The surface covered by this antibody Fv on YgaV, a putative HTH-type transcriptional regulator from Pseudomonadota, comprised short strands, their adjoining loops and parts of the flanking helices. It offered exposed backbone, nonpolar patches and both acidic and basic side chains.

Target sequence: MTSSCCAPAALPAAAIDTDDLAALCKAIGHPARLQLLRHLIKHGDCYFGSLADVLPLAASTISKHVSILKEAGLIEGSSDVQRVCYCVRPERLAQLKAMIGAL

Starting design: VH: EVQLVESGGGLIQPGGSLRLSCAASGLTIEYYYMHWVRQAPGKGLEWVSVLGTGGDTNYADSVKGRFTISRNNSKNTLYLQMNSLRAEDTAIYYCARQERKALRSWGQGTLVTVSS VL: DIQMTQSPSSVSASVGDRVTITCRASQGIGWALAWYQQKPGKAPQLLIYAADKLHSGVPPRFSGSGSGTDFTLTITSLQPEDFASYYCQQGYDPYSGTFGGGTKVEIK

Modelled complex:
Amino acid sequence: MTSSCCAPAALPAAAIDTDDLAALCKAIGHPARLQLLRHLIKHGDCYFGSLADVLPLAASTISKHVSILKEAGLIEGSSDVQRVCYCVRPERLAQLKAMIGAL
Amino acid sequence: EVQLVESGGGLIQPGGSLRLSCAASGLTIEYYYMHWVRQAPGKGLEWVSVLGTGGDTNYADSVKGRFTISRNNSKNTLYLQMNSLRAEDTAIYYCARQERKALRSWGQGTLVTVSS
Amino acid sequence: DIQMTQSPSSVSASVGDRVTITCRASQGIGWALAWYQQKPGKAPQLLIYAADKLHSGVPPRFSGSGSGTDFTLTITSLQPEDFASYYCQQGYDPYSGTFGGGTKVEIK
Repeated sequence: MTSSCCAPAALPAAAIDTDDLAALCKAIGHPARLQLLRHLIKHGDCYFGSLADVLPLAASTISKHVSILKEAGLIEGSSDVQRVCYCVRPERLAQLKAMIGAL
Repeated sequence: EVQLVESGGGLIQPGGSLRLSCAASGLTIEYYYMHWVRQAPGKGLEWVSVLGTGGDTNYADSVKGRFTISRNNSKNTLYLQMNSLRAEDTAIYYCARQERKALRSWGQGTLVTVSS
Repeated sequence: DIQMTQSPSSVSASVGDRVTITCRASQGIGWALAWYQQKPGKAPQLLIYAADKLHSGVPPRFSGSGSGTDFTLTITSLQPEDFASYYCQQGYDPYSGTFGGGTKVEIK
């Protein structure tokens, strides 16, 4: 038995901005927003199309979910008169993953 | 400035193996879908393989089972392990970074020649 | 398994000409279509993404159009630096990125 048999190997913990982590967790803390985010990731970084094809929700509700993810910096959206796209910000997603892993 | 630099190409006999490397700077490859694309002499572009941000991979049917895409995040380097090489694998091999569903950054390519 | 069929395979043209290249997908891909330019001895470079959006630094004489299965690249006034090969690529399938067969634009 080592001197700290219950202690894991020590590595410096990554710095965690707890306010930022809390905001990110709130942003993904809804099944519809998780489903949306997973769909965008599955589509290779961007989704070219209507989110009504992903979420069985009213357009105003979808718009609210999109805004919450945008405000957290996890996605960005682009629309012109006829087309809409939504993209994951990969560096921001990586920040979330890193902070979760450092808990 | 984003740079992708391939290396590891050369002359090999059929049935042999090579590992290509793509060293990246100015971007973190872990955060992007990364691709290998090849071009046989005098021919067009052929998509070869992709490594997604979650670690998922896929391959063109012509190389499936023989080629393996991978990365080393601490070295910021993408790899293509090529086994059981055939003459038709002769090509310039490019690595490329996907952003917004397009290959926006390309390396200069490395030549692989498979002949007896 | 999305196949991309590009035509013509080559075109001879003069400076100032309009050149049109077409690309057809074997299934609907929405507007997830990119065009690349490749000069001899060089790596390909992105020209157009999302079917009709010009990549940064691309001159406005280049334009793309189409959606679904049929796409077109147009060069409205061919310049000497435009003699190159052009490739379309589908971006619809997140785990592949198949290319068209290419079009070589040659000086007449």

All structures and binding outcomes described here came from computation rather than experiment. Numbering is sequential along each chain; binder residues are marked VH or VL, and unmarked residues belong to the target.

Design 1 combined VH Tyr32Lys, VH Arg100Trp, VH Lys101Tyr and VL Ala50Glu, which together were predicted to hurt binding severely. In the starting design, VH Arg100 formed a salt bridge with Glu76, VH Lys101 lay against Cys46 and Phe48, and both hydrogen-bonded through their backbones to Asp45. VH Tyr32 contacted Pro90 and Glu91, while the backbone of VL Ala50 hydrogen-bonded to Arg83. The variant could not be placed reliably on the target, and the loss could not be assigned to any one mutation.

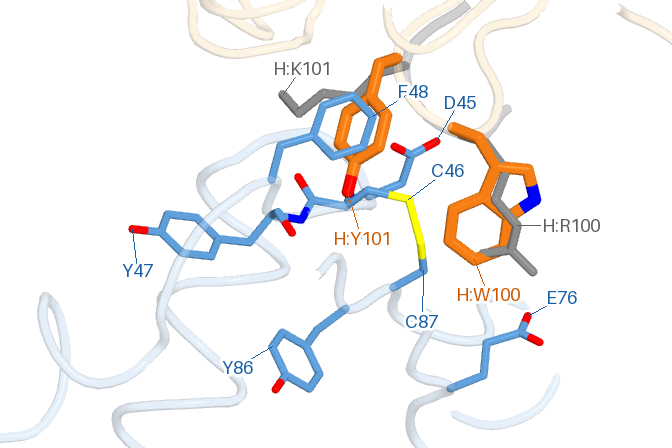
VH Arg100Trp and VH Lys101Tyr, overlaid on the earlier pose near Asp45, Cys46, Phe48 and Glu76, with old side chains in gray, new ones in orange and target residues in blue. Each close-up shows one of several predicted models, with close polar atoms joined by dashes; some don't hold up in repeat predictions, and the text doesn't count them.

Predicted affinity after VH Arg100Glu (design 2) stood far below that of the starting design. This CDR-H3 arginine had rested against Cys46 and Cys87 while pairing with Glu76. No dependable pose emerged, but reversing the charge probably replaced an attraction with repulsion from Glu76 and Asp45.

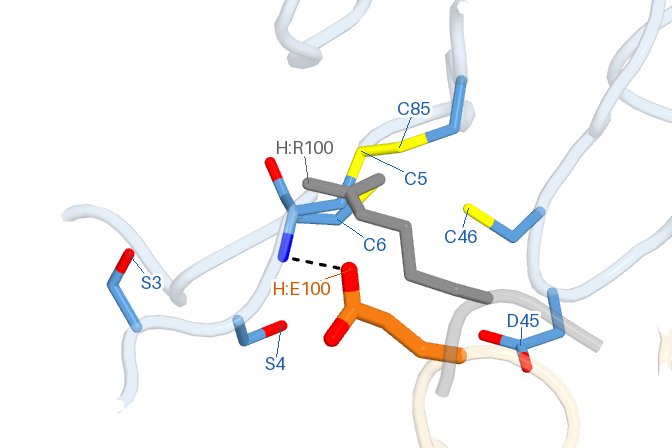
VH Arg100Glu, shown with Asp45, Cys46, Cys85 and the target's Ser3 to Cys6.

Design 3 carried VL Ala51Pro; relative to the best design so far, modelled binding deteriorated. The alanine had no stable target contact and the variant's placement was uncertain, so contacts did not explain the result. Proline may have distorted CDR-L2, where the neighbouring VL Ala50 and VL Asp52 both engaged Arg83.

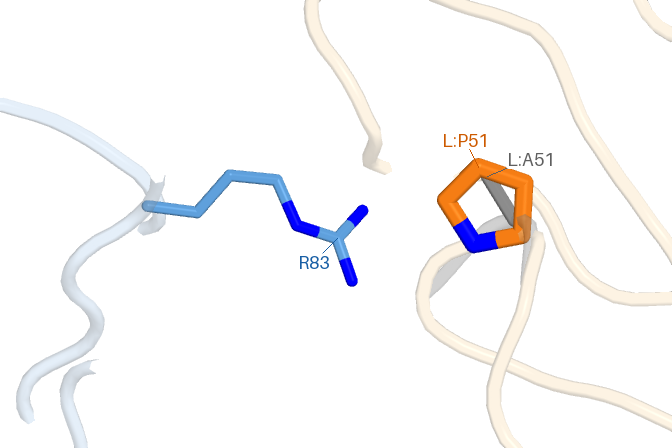
VL Ala51Pro, overlaid on the earlier pose near Arg83.

For the VH Arg100Gly variant (design 4), computed affinity fell sharply relative to the best design so far. Glycine has no side chain with which to reach Glu76 or cover Cys46 and Cys87, and its flexibility may also have loosened CDR-H3. The complex was too uncertain to confirm either effect.

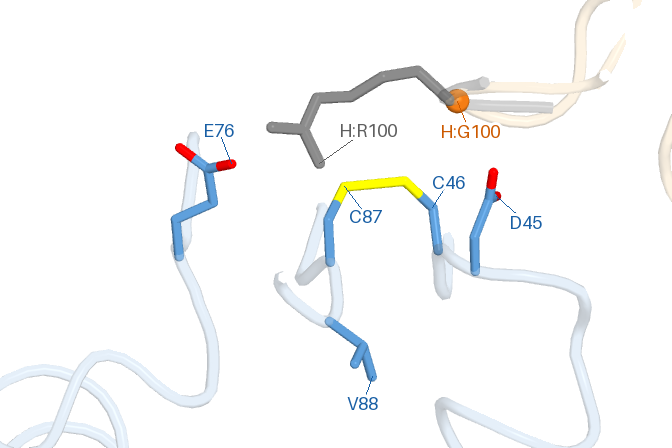
VH Arg100Gly, overlaid on the earlier pose near Asp45, Cys46, Glu76 and Cys87.

Introduced in design 5, VL Pro94Lys was a predicted setback for binding. The proline in CDR-L3 had sat against His43, whereas the lysine could not be positioned with confidence. A flexible, charged side chain was presumably a poor substitute for a compact ring that also restrained the loop.

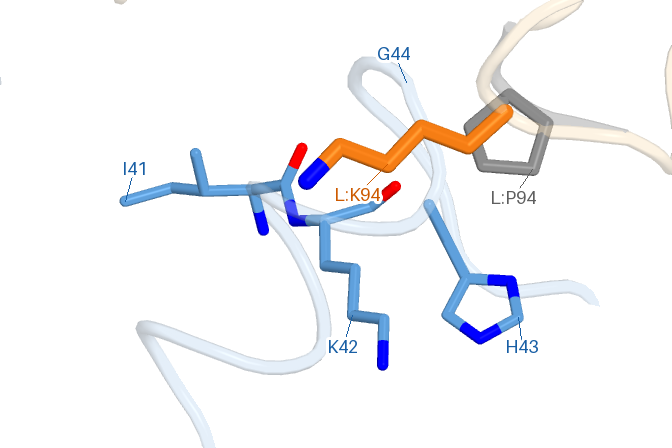
VL Pro94Lys, overlaid on the earlier pose near Lys42, His43 and Gly44.

Design 6 combined VH Tyr31Trp, VH Tyr32Leu, VH Glu99Asp and VL Tyr92Trp, which together seemed to matter little for predicted binding. VH Trp31 reached Pro90 in addition to Ala94, but VH Leu32 lost the tyrosine's contacts with Pro90 and Glu91. VH Asp99 gained a backbone hydrogen bond to Asp45 while bringing like charges together, and VL Trp92 only grazed Phe48. Elsewhere, VH Gln98 exchanged its hydrogen bond to Gly44 for contact with Asp45, and VH Arg100 lost contact with Cys87. Gains and losses may have cancelled, and the mutations were not retained.

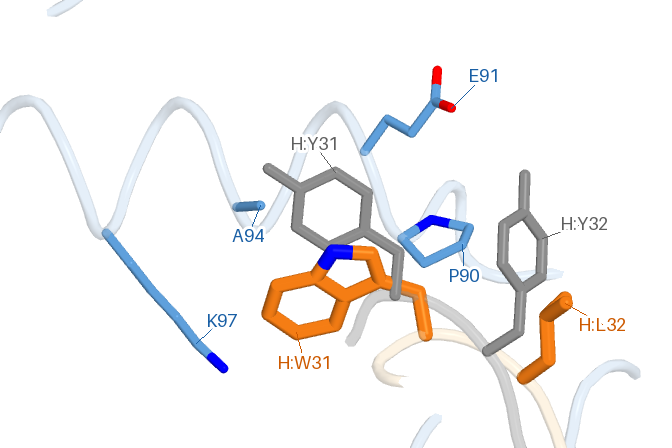
VH Tyr31Trp and VH Tyr32Leu, shown with Pro90, Glu91 and Ala94.

After VH Tyr31Gly, VH Arg100Ile, VL Ala51Lys and VL Lys53Asp (design 7), expected affinity stood far below that of the best design so far. The mutations removed the ring that touched Ala94, the charge that paired with Glu76 and a lysine that had lain close to the like-charged Arg83. No reliable pose was obtained. Loss of VH Arg100 could have sufficed, given designs 2 and 4, although its share was not isolated here.

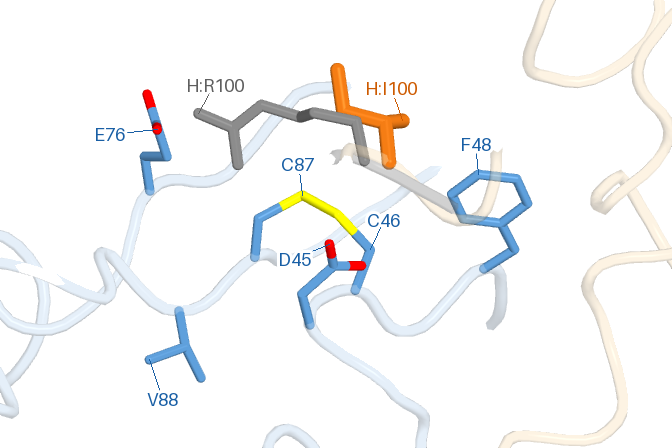
VH Arg100Ile, overlaid on the earlier pose near Asp45, Cys46, Glu76 and Cys87.

Design 8 carried VH Tyr32Ser; relative to the best design so far, predicted binding weakened. The CDR-H1 tyrosine had covered Pro90 and hydrogen-bonded to Glu91. Serine kept a hydroxyl but was probably too short for either role, though its position was uncertain. Leucine had been tolerated here in design 6, perhaps because the accompanying mutations compensated.

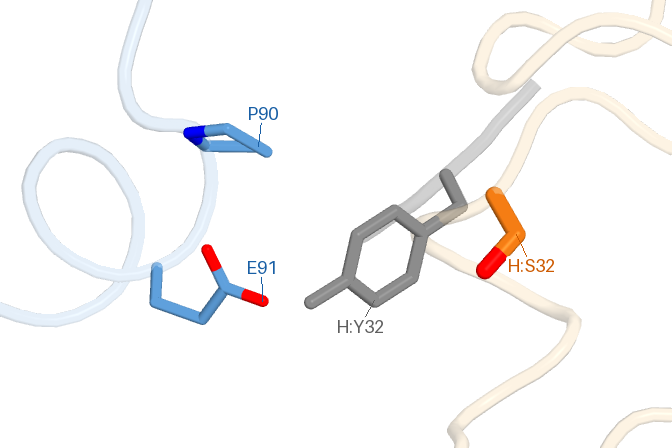
VH Tyr32Ser, shown with Pro90 and Glu91.

For the VH Arg100Asn variant (design 9), modelled affinity fell far below that of the best design so far. Its binding mode was unresolved. Asparagine is polar but short and neutral, which suggested that hydrogen-bonding capacity alone could not replace the reach and charge that arginine presented to Glu76.

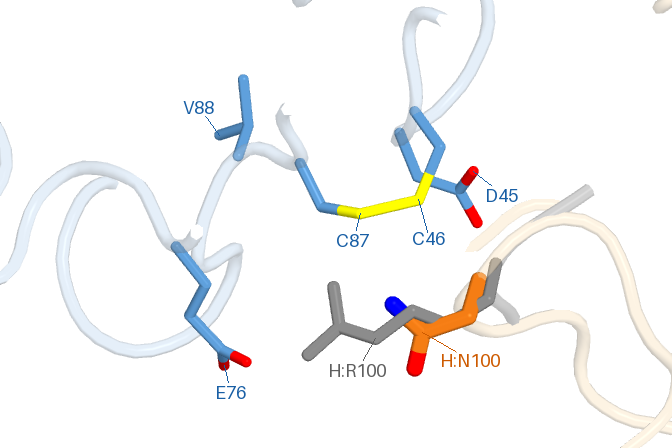
VH Arg100Asn, shown with Asp45, Cys46, Glu76 and Cys87.

Introduced alone in design 10, VH Lys101Tyr was a large setback for predicted binding. The lysine had hydrogen-bonded to the backbone of His43 while lying along Cys46 and Phe48. The variant gave no trustworthy pose, but a broad, rigid ring plausibly fitted badly where a slender chain with a charged tip had served both purposes.

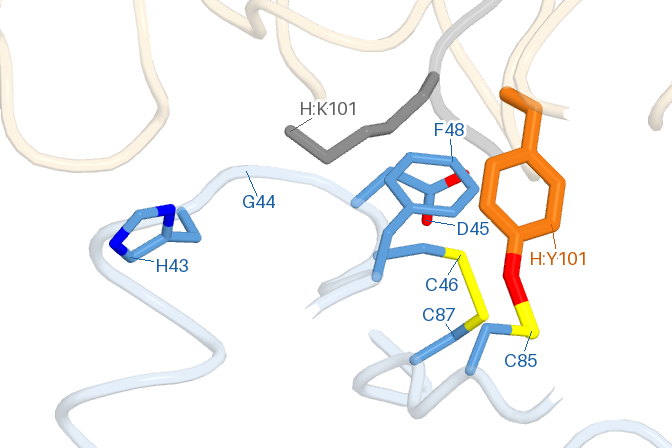
VH Lys101Tyr, shown with His43, Asp45, Cys46 and Phe48.

Design 11 carried VH Tyr33Trp, which was predicted to help binding. The CDR-H1 tyrosine had hydrogen-bonded to the backbone of Ile41 and rested on Gly44. Tryptophan gave up that bond but covered both Lys42 and Gly44, and VH Gln98 gained contact with Asp45. The larger ring's packing apparently outweighed the lost hydrogen bond, and this became the best design so far.

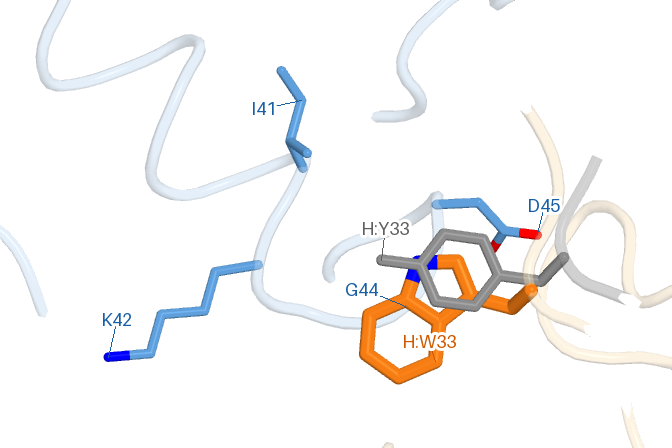
VH Tyr33Trp, shown with Ile41, Lys42, Gly44 and Asp45.

Computed affinity after adding VH Tyr31Thr (design 12) stood about level with that of the best design so far. The tyrosine had packed against Ala94, whereas threonine merely brushed Pro90 and Ala94. The aromatic contact therefore seemed to contribute little. This design was not carried forward.

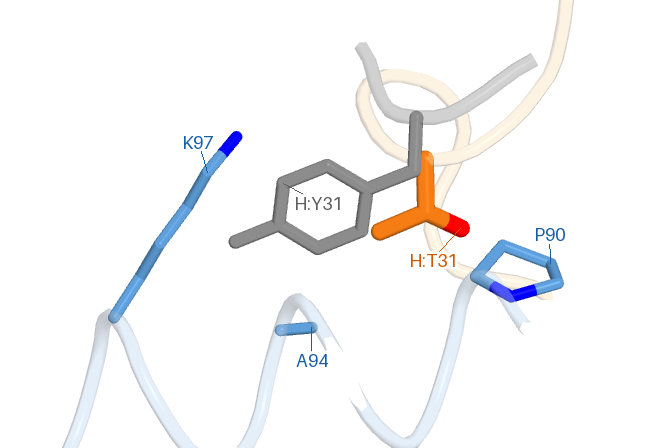
VH Tyr31Thr, shown with Pro90, Ala94 and Lys97.

Design 13 combined VH Thr53Val, VH Glu99Tyr, VL Gly30Lys and VL Trp31Arg; relative to the best design so far, predicted binding deteriorated. VH Val53 lost a marginal contact with Ile41, VH Tyr99 reached Pro90, and VL Lys30 touched Phe48 and hydrogen-bonded to its backbone. VL Arg31 kept the tryptophan's contacts with Phe48 and Arg83 but lost Val84 and placed a positive charge beside Arg83. The VL Ala50 hydrogen bond to Arg83 and the VH Gln98 contact with Asp45 also disappeared. Repulsion from Arg83 was a plausible but unisolated cause, and the set was discarded.

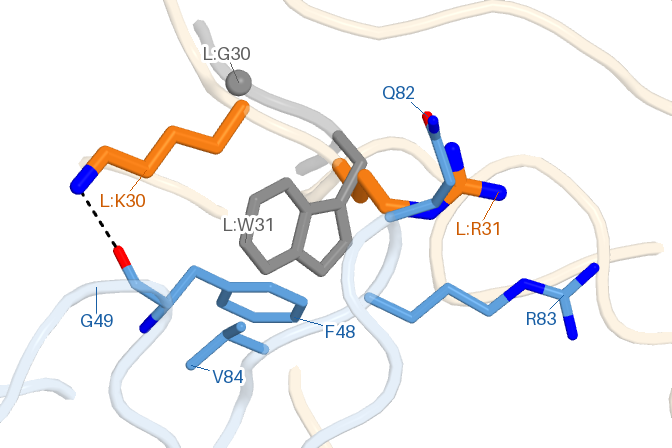
VL Trp31Arg and VL Gly30Lys, shown with Phe48, Arg83 and Val84.

For the variant with VH Ile29Val, VH Tyr31Thr, VH Gly54Leu and VH Glu99Arg (design 14), modelled affinity rose relative to the best design so far. VH Leu54 in CDR-H2 met Ile41, where glycine had made no lasting contact. VH Arg99 replaced a glutamate that had scarcely reached Asp45, forming a salt bridge with Glu76 and lying against Pro90. VH Thr31 also contacted Pro90, while VH Val29 stayed off the target. Elsewhere, VH Tyr32 gained packing against Glu91 and the backbone of framework VL Gly66 hydrogen-bonded to Arg83, although VH Gln98 lost contact with Asp45 and VH Arg100 with Cys87. Added nonpolar contact and better charge matching were likely contributors, but could not be separated. All four mutations were carried forward.

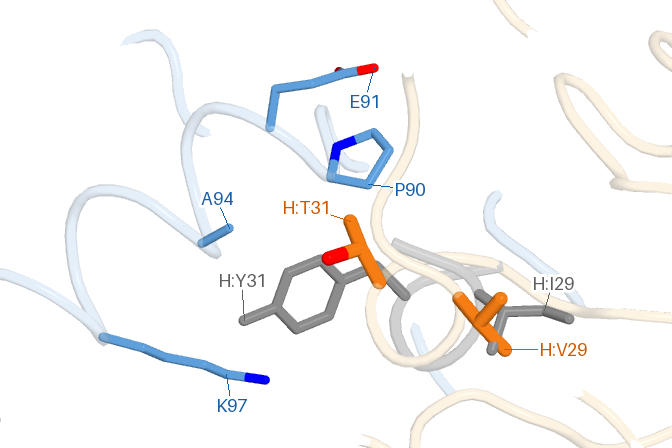
VH Tyr31Thr and VH Ile29Val, shown with Pro90, Glu91 and Ala94.

Introduced into this binder, VL Gly30Lys (design 15) was a predicted improvement for binding and was retained. Where the CDR-L1 glycine had made no stable contact, lysine lay against Phe48 and hydrogen-bonded to its backbone, probably using both its hydrocarbon stem and its polar tip. VH Arg99 also gained a salt bridge with Glu91. This suggested that the loss in design 13 had come from the other mutations, although the backgrounds differed.

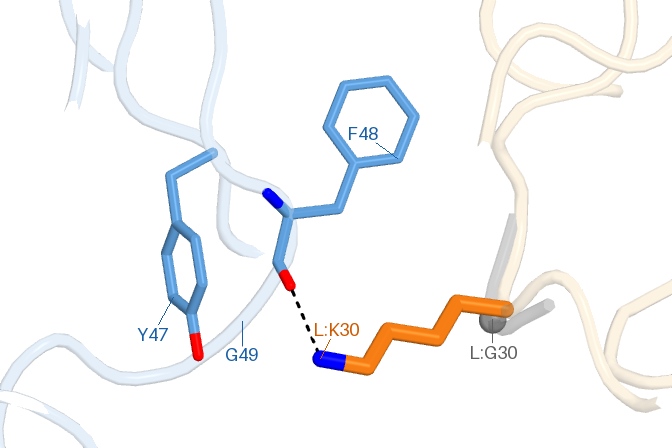
VL Gly30Lys, shown with Tyr47, Phe48 and Gly49.

Design 15 was the best overall and was predicted to bind far better than the starting design, with moderate confidence in its modelled interface. It carried VH Ile29Val, VH Tyr31Thr, VH Tyr33Trp, VH Gly54Leu, VH Glu99Arg and VL Gly30Lys.

Final design: VH: EVQLVESGGGLIQPGGSLRLSCAASGLTVETYWMHWVRQAPGKGLEWVSVLGTLGDTNYADSVKGRFTISRNNSKNTLYLQMNSLRAEDTAIYYCARQRRKALRSWGQGTLVTVSS VL: DIQMTQSPSSVSASVGDRVTITCRASQGIKWALAWYQQKPGKAPQLLIYAADKLHSGVPPRFSGSGSGTDFTLTITSLQPEDFASYYCQQGYDPYSGTFGGGTKVEIK

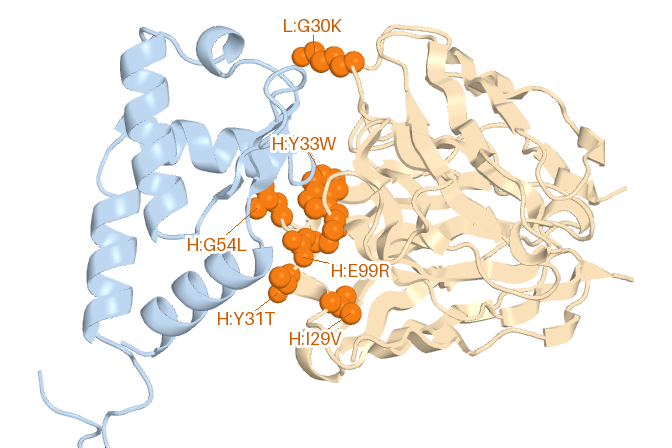
The whole final complex, with the target in pale blue, the binder in pale orange and side chains that differ from the start as orange spheres.

Taken together, the predictions favored a CDR-H3 with long, basic side chains: VH Arg100 paired with Glu76, and VH Lys101 spanning Cys46, Phe48 and the His43 backbone. Around this core they favored aromatic rings at VH 32, against Pro90 and Glu91, and at VH 33, where tryptophan covered Gly44, as well as a lysine at VL 30 beside Phe48. VH Leu54 against Ile41 and VH Arg99 near Pro90 and Glu91 were supported only as part of a group, and VH 31 tolerated either tyrosine or threonine. VL Trp31 and the acidic VL Asp52 engaged Arg83 in the final model, although neither was varied alone. The predictions argued against replacing VH Arg100 or VH Lys101, shrinking VH Tyr32 to serine, placing proline at VL 51 or lysine at VL 94 and, more tentatively, adding positive charge beside Arg83.